Nanobody design review for a DUF4783 domain-containing protein

Target, a DUF4783 domain-containing protein from unclassified Bacteroidota: MPYINRNIQIITNKGILRIVVLMFFSTLLFNNNMQGQSINEIKTQCIKALQTNNIDNFVSTFSNPIEIALPEKENSYSKIQAQEVMRKFLKENKTKSFKVKQSGKSTGGSEFVIAILKTESNIEYQLYLLITNSDNKANLHLVEFELNDE

Starting nanobody (VHH): DVQLVESGGGLVHPGGSLRLSCAASGRTSSLKTAGWFRQAPGKDREFVAAIRLSDGSTYYADSVQGRFTISRDNDKNSVYLQMNSLKPEDTAVYYCAAGRFRTRVARPEVYQYWGRGTQVTVSS

Co-folded model of the target and the binder:
Amino acid sequence: MPYINRNIQIITNKGILRIVVLMFFSTLLFNNNMQGQSINEIKTQCIKALQTNNIDNFVSTFSNPIEIALPEKENSYSKIQAQEVMRKFLKENKTKSFKVKQSGKSTGGSEFVIAILKTESNIEYQLYLLITNSDNKANLHLVEFELNDE
Amino acid sequence: DVQLVESGGGLVHPGGSLRLSCAASGRTSSLKTAGWFRQAPGKDREFVAAIRLSDGSTYYADSVQGRFTISRDNDKNSVYLQMNSLKPEDTAVYYCAAGRFRTRVARPEVYQYWGRGTQVTVSS
């Protein structure tokens, strides 16, 4: 009986070790993805995502809560609500051209971007982004679209 | 490309009044909001008042509501802060600010242009 119990225990331990290692690597990957992004990395991600119509990459930058101002409404949203609002808006307003007019540092180490976004339907927006640290994690904190009536 | 110059600061007794002025020059047509912030020694810069340039809506910090009035003169590209019933705790450097964001006007991060500041001292 001891040999059968030892063999069963050895096989079980190898399977458990593989499961623990997989969980450990998965945890490390998630933690790495949630940490380490700087304000400059988030700013670049926001710009590139809008330039390429990658809505998921844009809304993944959102803080909780986030301030959104669109031409017809303005609110503070939870991250999940903001992602739904912004996905709907960006599906209806796909980027044709995108031009950064100004970017720089603001108070408290925040950074801002001011851009002109022209849609495929030739609507032109002034776009304003504010990227800020909260709890040692950079996120998009404010996004504003305003009609450019020039 | 926008410059802001404050004036009107000074020394005043408690209960007195001062009027601050902020003259803007340069490419002012893109501005959406103008406001006043203040900073006392050893403290963070704090919001005082703002005006939305599109519709004239005004916003005030709770500590100054009813005592301070923000206004504008479009012909002079100027914004004013009338300060009445001044208290010693109003002592600070007052900064004019202007920005291209139209929302969250109490946040200093939404203002791209700042003046150098003017000292207000309320003391007996």
């Amino acid at each position: 009986m001891p040999y059968i119990n030892r063999n069963i225990q050895i096989i079980t331990n190898k399977g458990i070790l593989r499961i623990v290692v997989l969980m450990f690597f998965s945890t490390l990957l998630f933690n790495n993805n949630m940490q380490g992004q700087s304000i400059n990395e988030i700013k670049t991600q926001c710009i590139k995502a809008l330039q390429t119509n990658n809505i998921d990459n844009f809304v993944s930058t959102f803080s909780n809560p986030i301030e959104i101002a669109l031409p017809e409404k303005e609110n503070s949203y939870s991250k999940i609500q903001a992602q739904e609002v912004m996905r709907k808006f960006l599906k209806e307003n796909k980027t044709k051209s995108f031009k950064v007019k100004q970017s720089g540092k603001s108070t408290g180490g925040s950074e801002f971007v001011i851009a002109i976004l022209k849609t495929e339907s030739n609507i032109e927006y002034q776009l304003y982004l504010l990227i800020t640290n909260s709890d040692n994690k950079a996120n998009l904190h404010l996004v504003e679209f305003e009609l450019n009536d020039e | 490309d926008v410059q802001l110059v404050e004036s009107g600061g000074g020394l005043v007794h408690p209960g007195g009044s001062l009027r601050l002025s902020c003259a803007a020059s340069g490419r002012t047509s893109s501005l959406k909001t103008a406001g006043w912030f203040r900073q006392a020694p050893g403290k963070d810069r704090e919001f005082v008042a703002a005006i939305r340039l599109s519709d004239g809506s005004t916003y005030y910090a709770d500590s100054v509501q009813g005592r301070f009035t923000i206004s504008r003169d479009n012909d002079k590209n100027s914004v004013y802060l009338q300060m009445n019933s001044l208290k010693p705790e109003d002592t600070a450097v007052y900064y004019c600010a202007a920005g291209r964001f139209r929302t969250r006007v109490a946040r200093p991060e939404v203002y791209q242009y700042w003046g150098r500041g003017t000292q207000v001292t309320v003391s007996s």

The site lies on the target's strands. It combines a hydrophobic patch (Phe112, Ile114, Tyr128, Leu129, Leu130, Leu142), acidic residues (Glu67, Glu74, Glu144, Glu146) and the polar Ser106 and Thr107. Numbering is sequential along each chain and follows no antibody scheme.

All structures and binding outcomes here are computed predictions, not measurements. Each mutant alters the binder and is compared with the parent sequence, the best design up to that point.

1. Arginine in place of Lys32, in CDR1, seems to help predicted binding. Lysine lies against target Glu146 and forms a salt bridge with it. Arginine keeps the bridge and adds a hydrogen bond to target Tyr128, plausibly because its broad guanidinium group can serve both partners. Binder Thr103 also gains a hydrogen bond to target Glu144. Arg32 is carried forward.

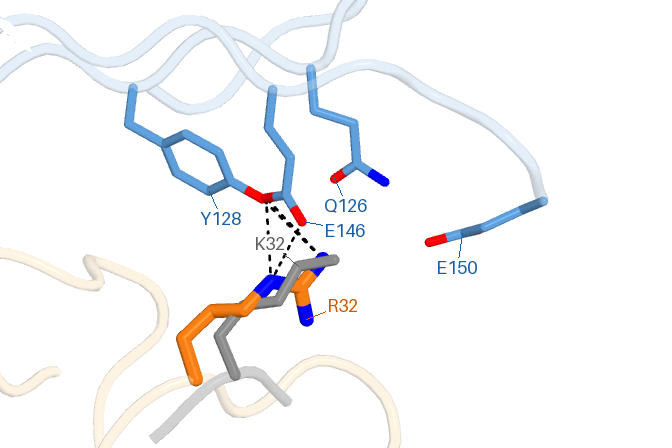
Arginine (orange) in place of Lys32 (gray), with target Tyr128 and Glu146 among the residues in blue. Throughout, dashed lines are the polar contacts of just the one model drawn; the discussion ignores those that don't recur across predictions.

2. With aspartate in place of Thr103, in CDR3, predicted binding worsens sharply. Threonine rests on target Glu74 and hydrogen-bonds to Glu144, whereas the mutant cannot be placed reliably. A carboxylate between those glutamates is probably repelled. Thr103 stays.

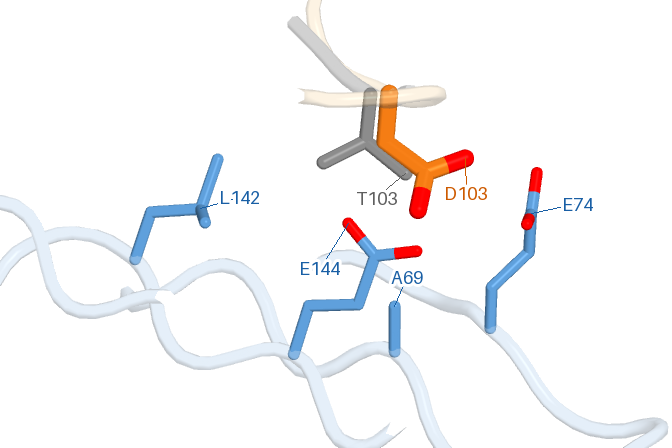
Aspartate in place of Thr103, with target Glu74 and Glu144.

3. For lysine in place of Arg102 and asparagine in place of Arg104, both in CDR3, the takeaway is better predicted binding. Arg102 bonds to target Glu144 and the Leu70 backbone, while lysine pairs with target Glu146. Asparagine gives up the salt bridge to target Glu67 but sits against that residue and Leu142. Both substitutions are kept, though this mutant cannot separate their effects.

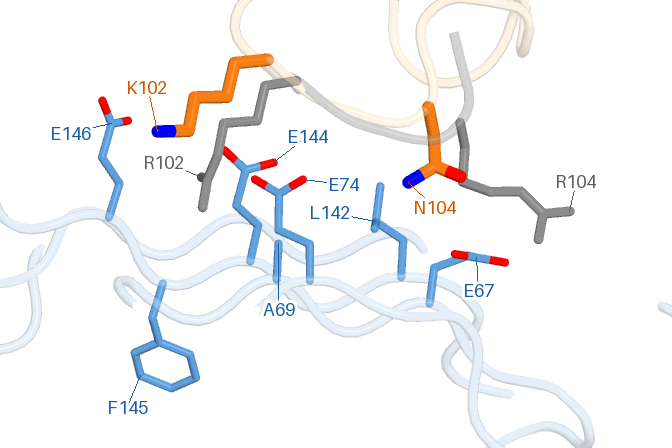
Lysine in place of Arg102 and asparagine in place of Arg104, with target Glu67, Leu142, Glu144 and Glu146.

4. Serine in place of Arg32, with glutamine in place of Val110 in CDR3, takes modelled binding far below the parent sequence. No dependable pose emerges. Serine is probably too short for arginine's bonds to target Tyr128 and Glu146. Valine only grazes target Ser106, Leu130 and Leu142, but its replacement may also contribute. Neither is kept.

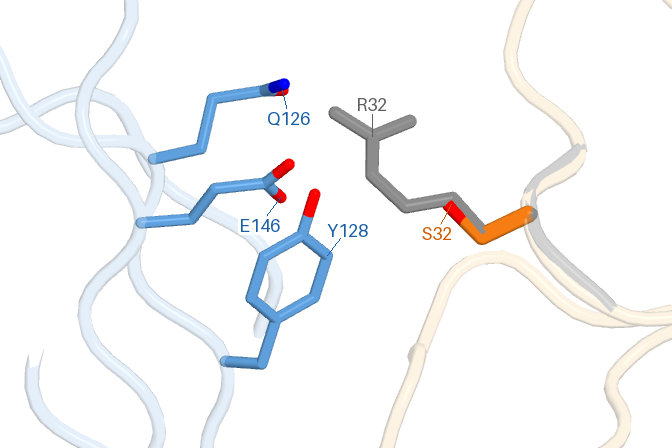
Serine in place of Arg32, overlaid on the parent pose, with target Tyr128 and Glu146.

5. Glutamine in place of Arg32, with tyrosine in place of Phe101 in CDR3, appears to hurt predicted binding badly, and the binder's placement becomes uncertain. Phe101 nestles among target Phe112, Tyr128, Leu129, Leu130 and Leu142, where a hydroxyl may be hard to bury. Glutamine lacks the charge to bridge target Glu146. Either could be responsible, and both are dropped.

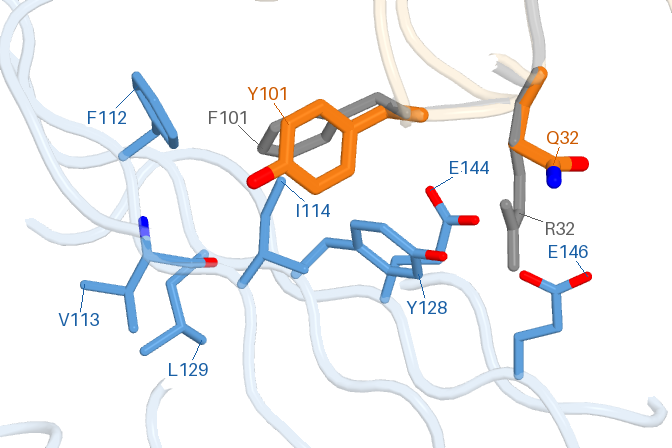
Glutamine in place of Arg32 and tyrosine in place of Phe101, on the parent pose, with target Phe112, Tyr128 and Glu146.

6. With arginine back in place of Asn104, computed binding worsens. Contact with target Glu67 and Leu142 persists, the Glu67 salt bridge returns, and binder Arg100 gains contact with target Tyr128. However, binder Lys102 loses its bridge to target Glu146, suggesting that the longer side chain disturbs the neighbouring loop residues. Asn104 stays, now with evidence of its own.

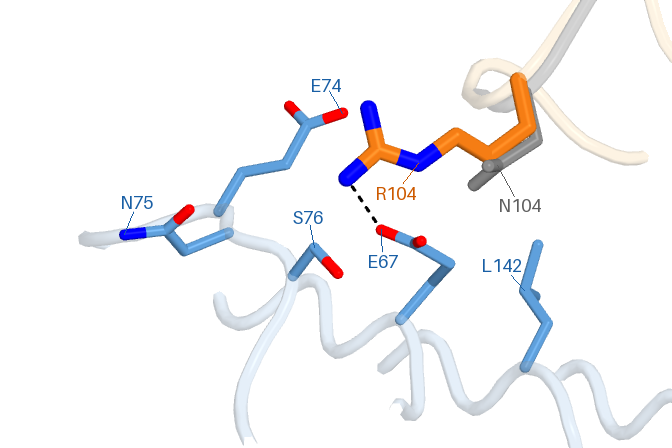
Arginine in place of Asn104, with target Glu67 and Leu142.

7. For methionine in place of Phe101 and tyrosine in place of Lys102, the result is a steep fall in predicted binding, with no trustworthy pose. The pair removes both the ring on the target's hydrophobic patch and the charge facing target Glu146. Either loss might explain the fall, and the parent sequence stands.

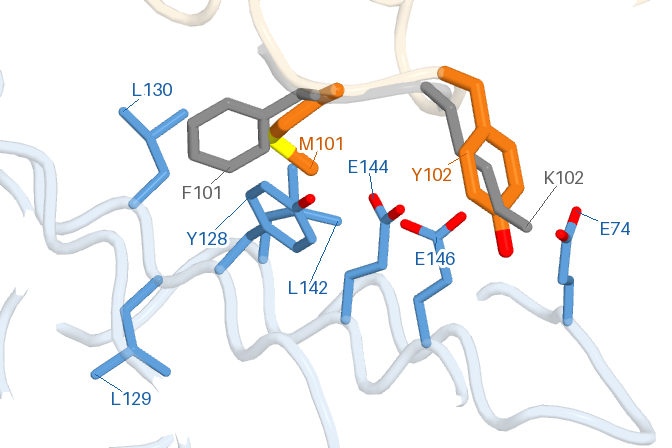
Methionine in place of Phe101 and tyrosine in place of Lys102, on the parent pose, with target Tyr128, Leu142 and Glu146.

8. Valine in place of Arg100 and proline in place of Glu109, both in CDR3, lift predicted binding above the parent sequence. Valine loses a hydrogen bond to target Gln102 but keeps contact with target Ile114 and adds Tyr128, suitable company for a nonpolar side chain. Proline retains the backbone hydrogen bond to target Ser106 and the contact with Leu130, and may stiffen the loop. Elsewhere, binder Arg32 and Arg52 gain salt bridges to target Glu144 and Glu74 respectively. Arg32 now leans on target Tyr128 without hydrogen bonding, and binder Lys102 leaves target Glu146. Both substitutions go forward, their separate shares unknown.

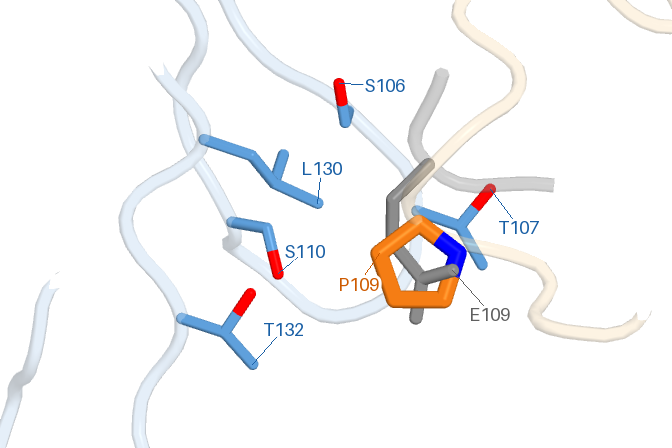
Proline in place of Glu109, with target Ser106, Ser110 and Leu130.

9. Serine in place of Arg32, with proline in place of Asn104, seems very damaging to modelled binding and leaves the pose unresolved. Serine cannot reproduce the salt bridges to target Glu144 and Glu146, and proline may distort the loop beside target Glu67. Both are discarded.

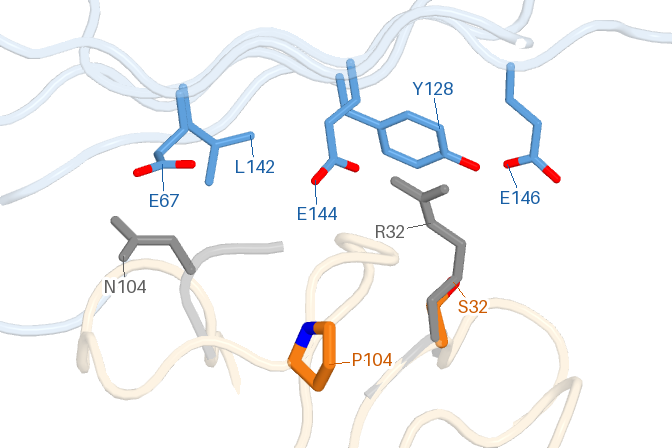
Serine in place of Arg32 and proline in place of Asn104, on the parent pose, with target Glu67, Glu144 and Glu146.

10. With glutamine in place of Tyr111, in CDR3, expected binding worsens greatly, and no reliable pose is found. Tyr111 bonds to target Thr107 through its backbone, as glutamine also could, so the contacts do not explain the loss. The ring may support the loop's shape. Tyr111 stays.

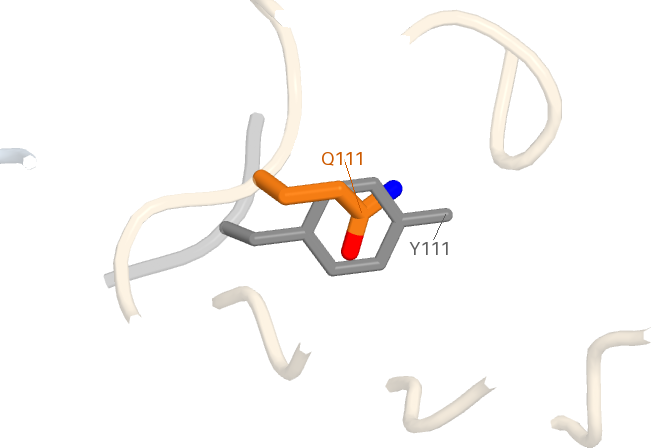
Glutamine in place of Tyr111, with no target residue near enough to draw.

11. For lysine back in place of Arg32, the takeaway is much weaker predicted binding. Arginine engages target Tyr128, Glu144 and Glu146, while lysine finds no lasting contact. The pose shifts, breaking the bridge from binder Arg52 to target Glu74 and the backbone bond from binder Thr103 to target Glu144. Positive charge alone appears insufficient in this background, so Arg32 stays.

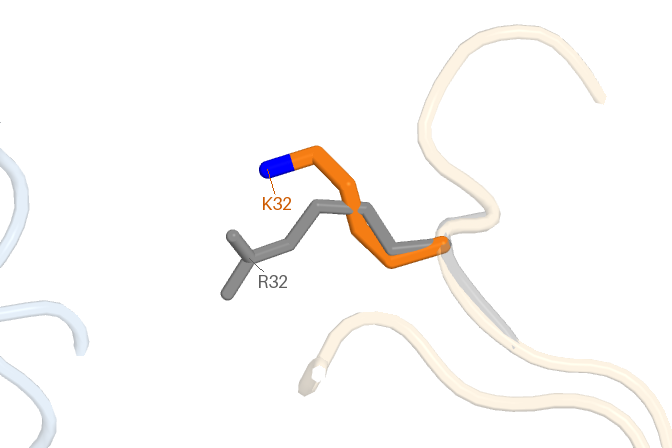
Lysine in place of Arg32, with the parent binder overlaid on the mutant's pose and no target residue near enough to draw.

12. Lysine in place of Arg32, together with arginine in place of Lys102, puts computed binding below the parent sequence. Here Lys32 reaches target Tyr128 and Glu146 but lacks the Glu144 bridge. Arg102 keeps lysine's bonds to target Glu74 and Glu144 and adds one to the Leu70 backbone. The loss is milder than with Lys32 alone, so Arg102 may steady the pose. Neither is adopted.

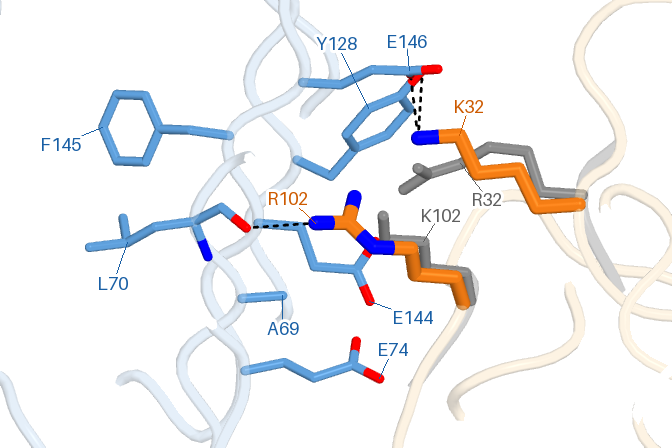
Lysine in place of Arg32 and arginine in place of Lys102, with target Leu70, Glu74, Tyr128, Glu144 and Glu146.

13. Histidine in place of Arg52, in CDR2, with lysine in place of Asn104, appears to hurt predicted binding severely. The mutant has no convincing placement. Shorter and mostly neutral, histidine probably forfeits the salt bridge to target Glu74, while lysine beside target Glu67 may share arginine's drawback at binder position 104. Both are dropped.

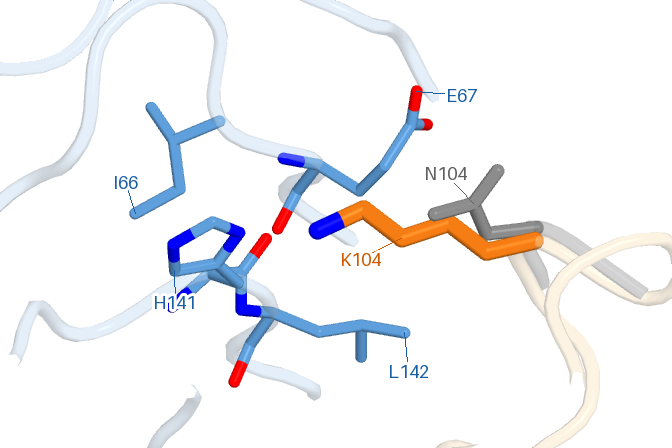
Lysine in place of Asn104, on the parent pose, with target Glu67, His141 and Leu142.

14. With isoleucine in place of Arg32 and aspartate in place of Arg107, in CDR3, modelled binding is far worse. Aspartate hydrogen-bonds to target His141, which arginine only brushes, and binder Val100 gains contact with target Phe112. Isoleucine, however, holds none of Arg32's contacts. Binder Arg52 and Lys102 also lose their bridges to target Glu74, and binder Phe101 leaves target Glu144. The lost charge pairs probably outweigh the gains, and neither substitution is kept.

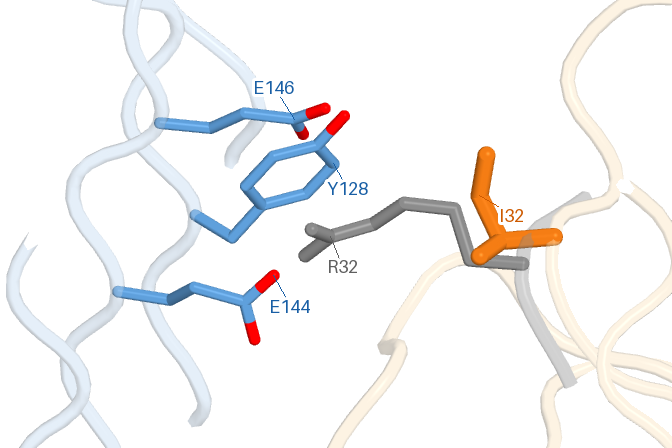
Isoleucine in place of Arg32, with target Tyr128, Glu144 and Glu146.

15. For histidine in place of Arg107, the result is improved predicted binding. Arginine skims target His141, and histidine lightly touches target Leu130 and Thr132 as well. A compact ring may fit more easily, but such faint contacts do not establish a cause. His107 is carried forward.

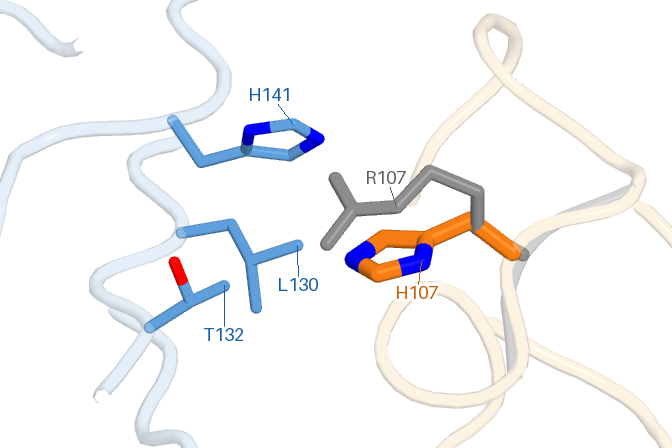
Histidine in place of Arg107, with target Leu130, Thr132 and His141.

16. Arginine in place of Lys102 leaves predicted binding about level with the parent sequence. Both residues hydrogen-bond through their backbone to target Glu144, and arginine's added salt bridge to target Glu74 brings no clear benefit. Lys102 stays.

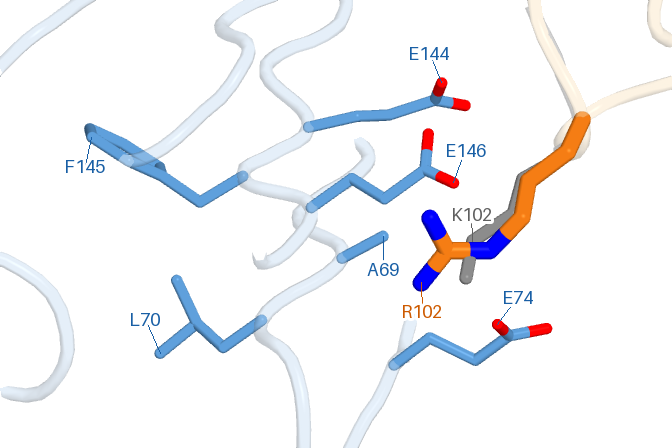
Arginine in place of Lys102, with target Glu74 and Glu144.

The best design is mutant 15, which carries Arg32, Val100, Lys102, Asn104, His107 and Pro109. It is predicted to bind far better than the starting nanobody, and its interface is modelled with confidence.

Final sequence: DVQLVESGGGLVHPGGSLRLSCAASGRTSSLRTAGWFRQAPGKDREFVAAIRLSDGSTYYADSVQGRFTISRDNDKNSVYLQMNSLKPEDTAVYYCAAGVFKTNVAHPPVYQYWGRGTQVTVSS

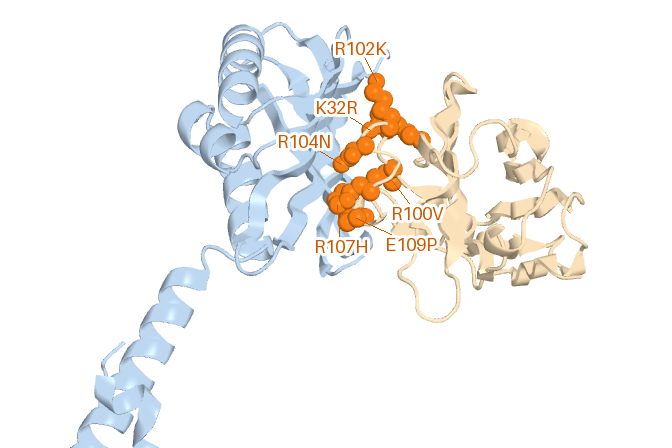
The whole final complex, with the target pale blue, the binder pale orange and the side chains that differ from the start as orange spheres.

The predictions favor a binder that covers the target's hydrophobic patch and places positive charge at particular glutamates. Arginine is preferred at binder position 32, where it lies on target Tyr128 and bridges Glu144 and Glu146, while binder Arg52 pairs with target Glu74. Binder Val100 and Phe101 supply the nonpolar cover, although they and Arg52 are only tested alongside other substitutions.

Along the rest of CDR3, the predictions favor lysine or arginine at 102, small neutral polar residues at 103 and 104 (threonine and asparagine), histidine at 107 and tyrosine at 111. Binder Pro108, Pro109, Tyr111, Gln112 and framework Trp114 provide the hydrogen bonds to the target's Ser106 and Thr107 stretch. The predictions argue against replacing Arg32, putting an acid at 103, putting a long basic side chain at 104 or removing the ring at 111. An extra salt bridge does not by itself improve predicted binding at this site.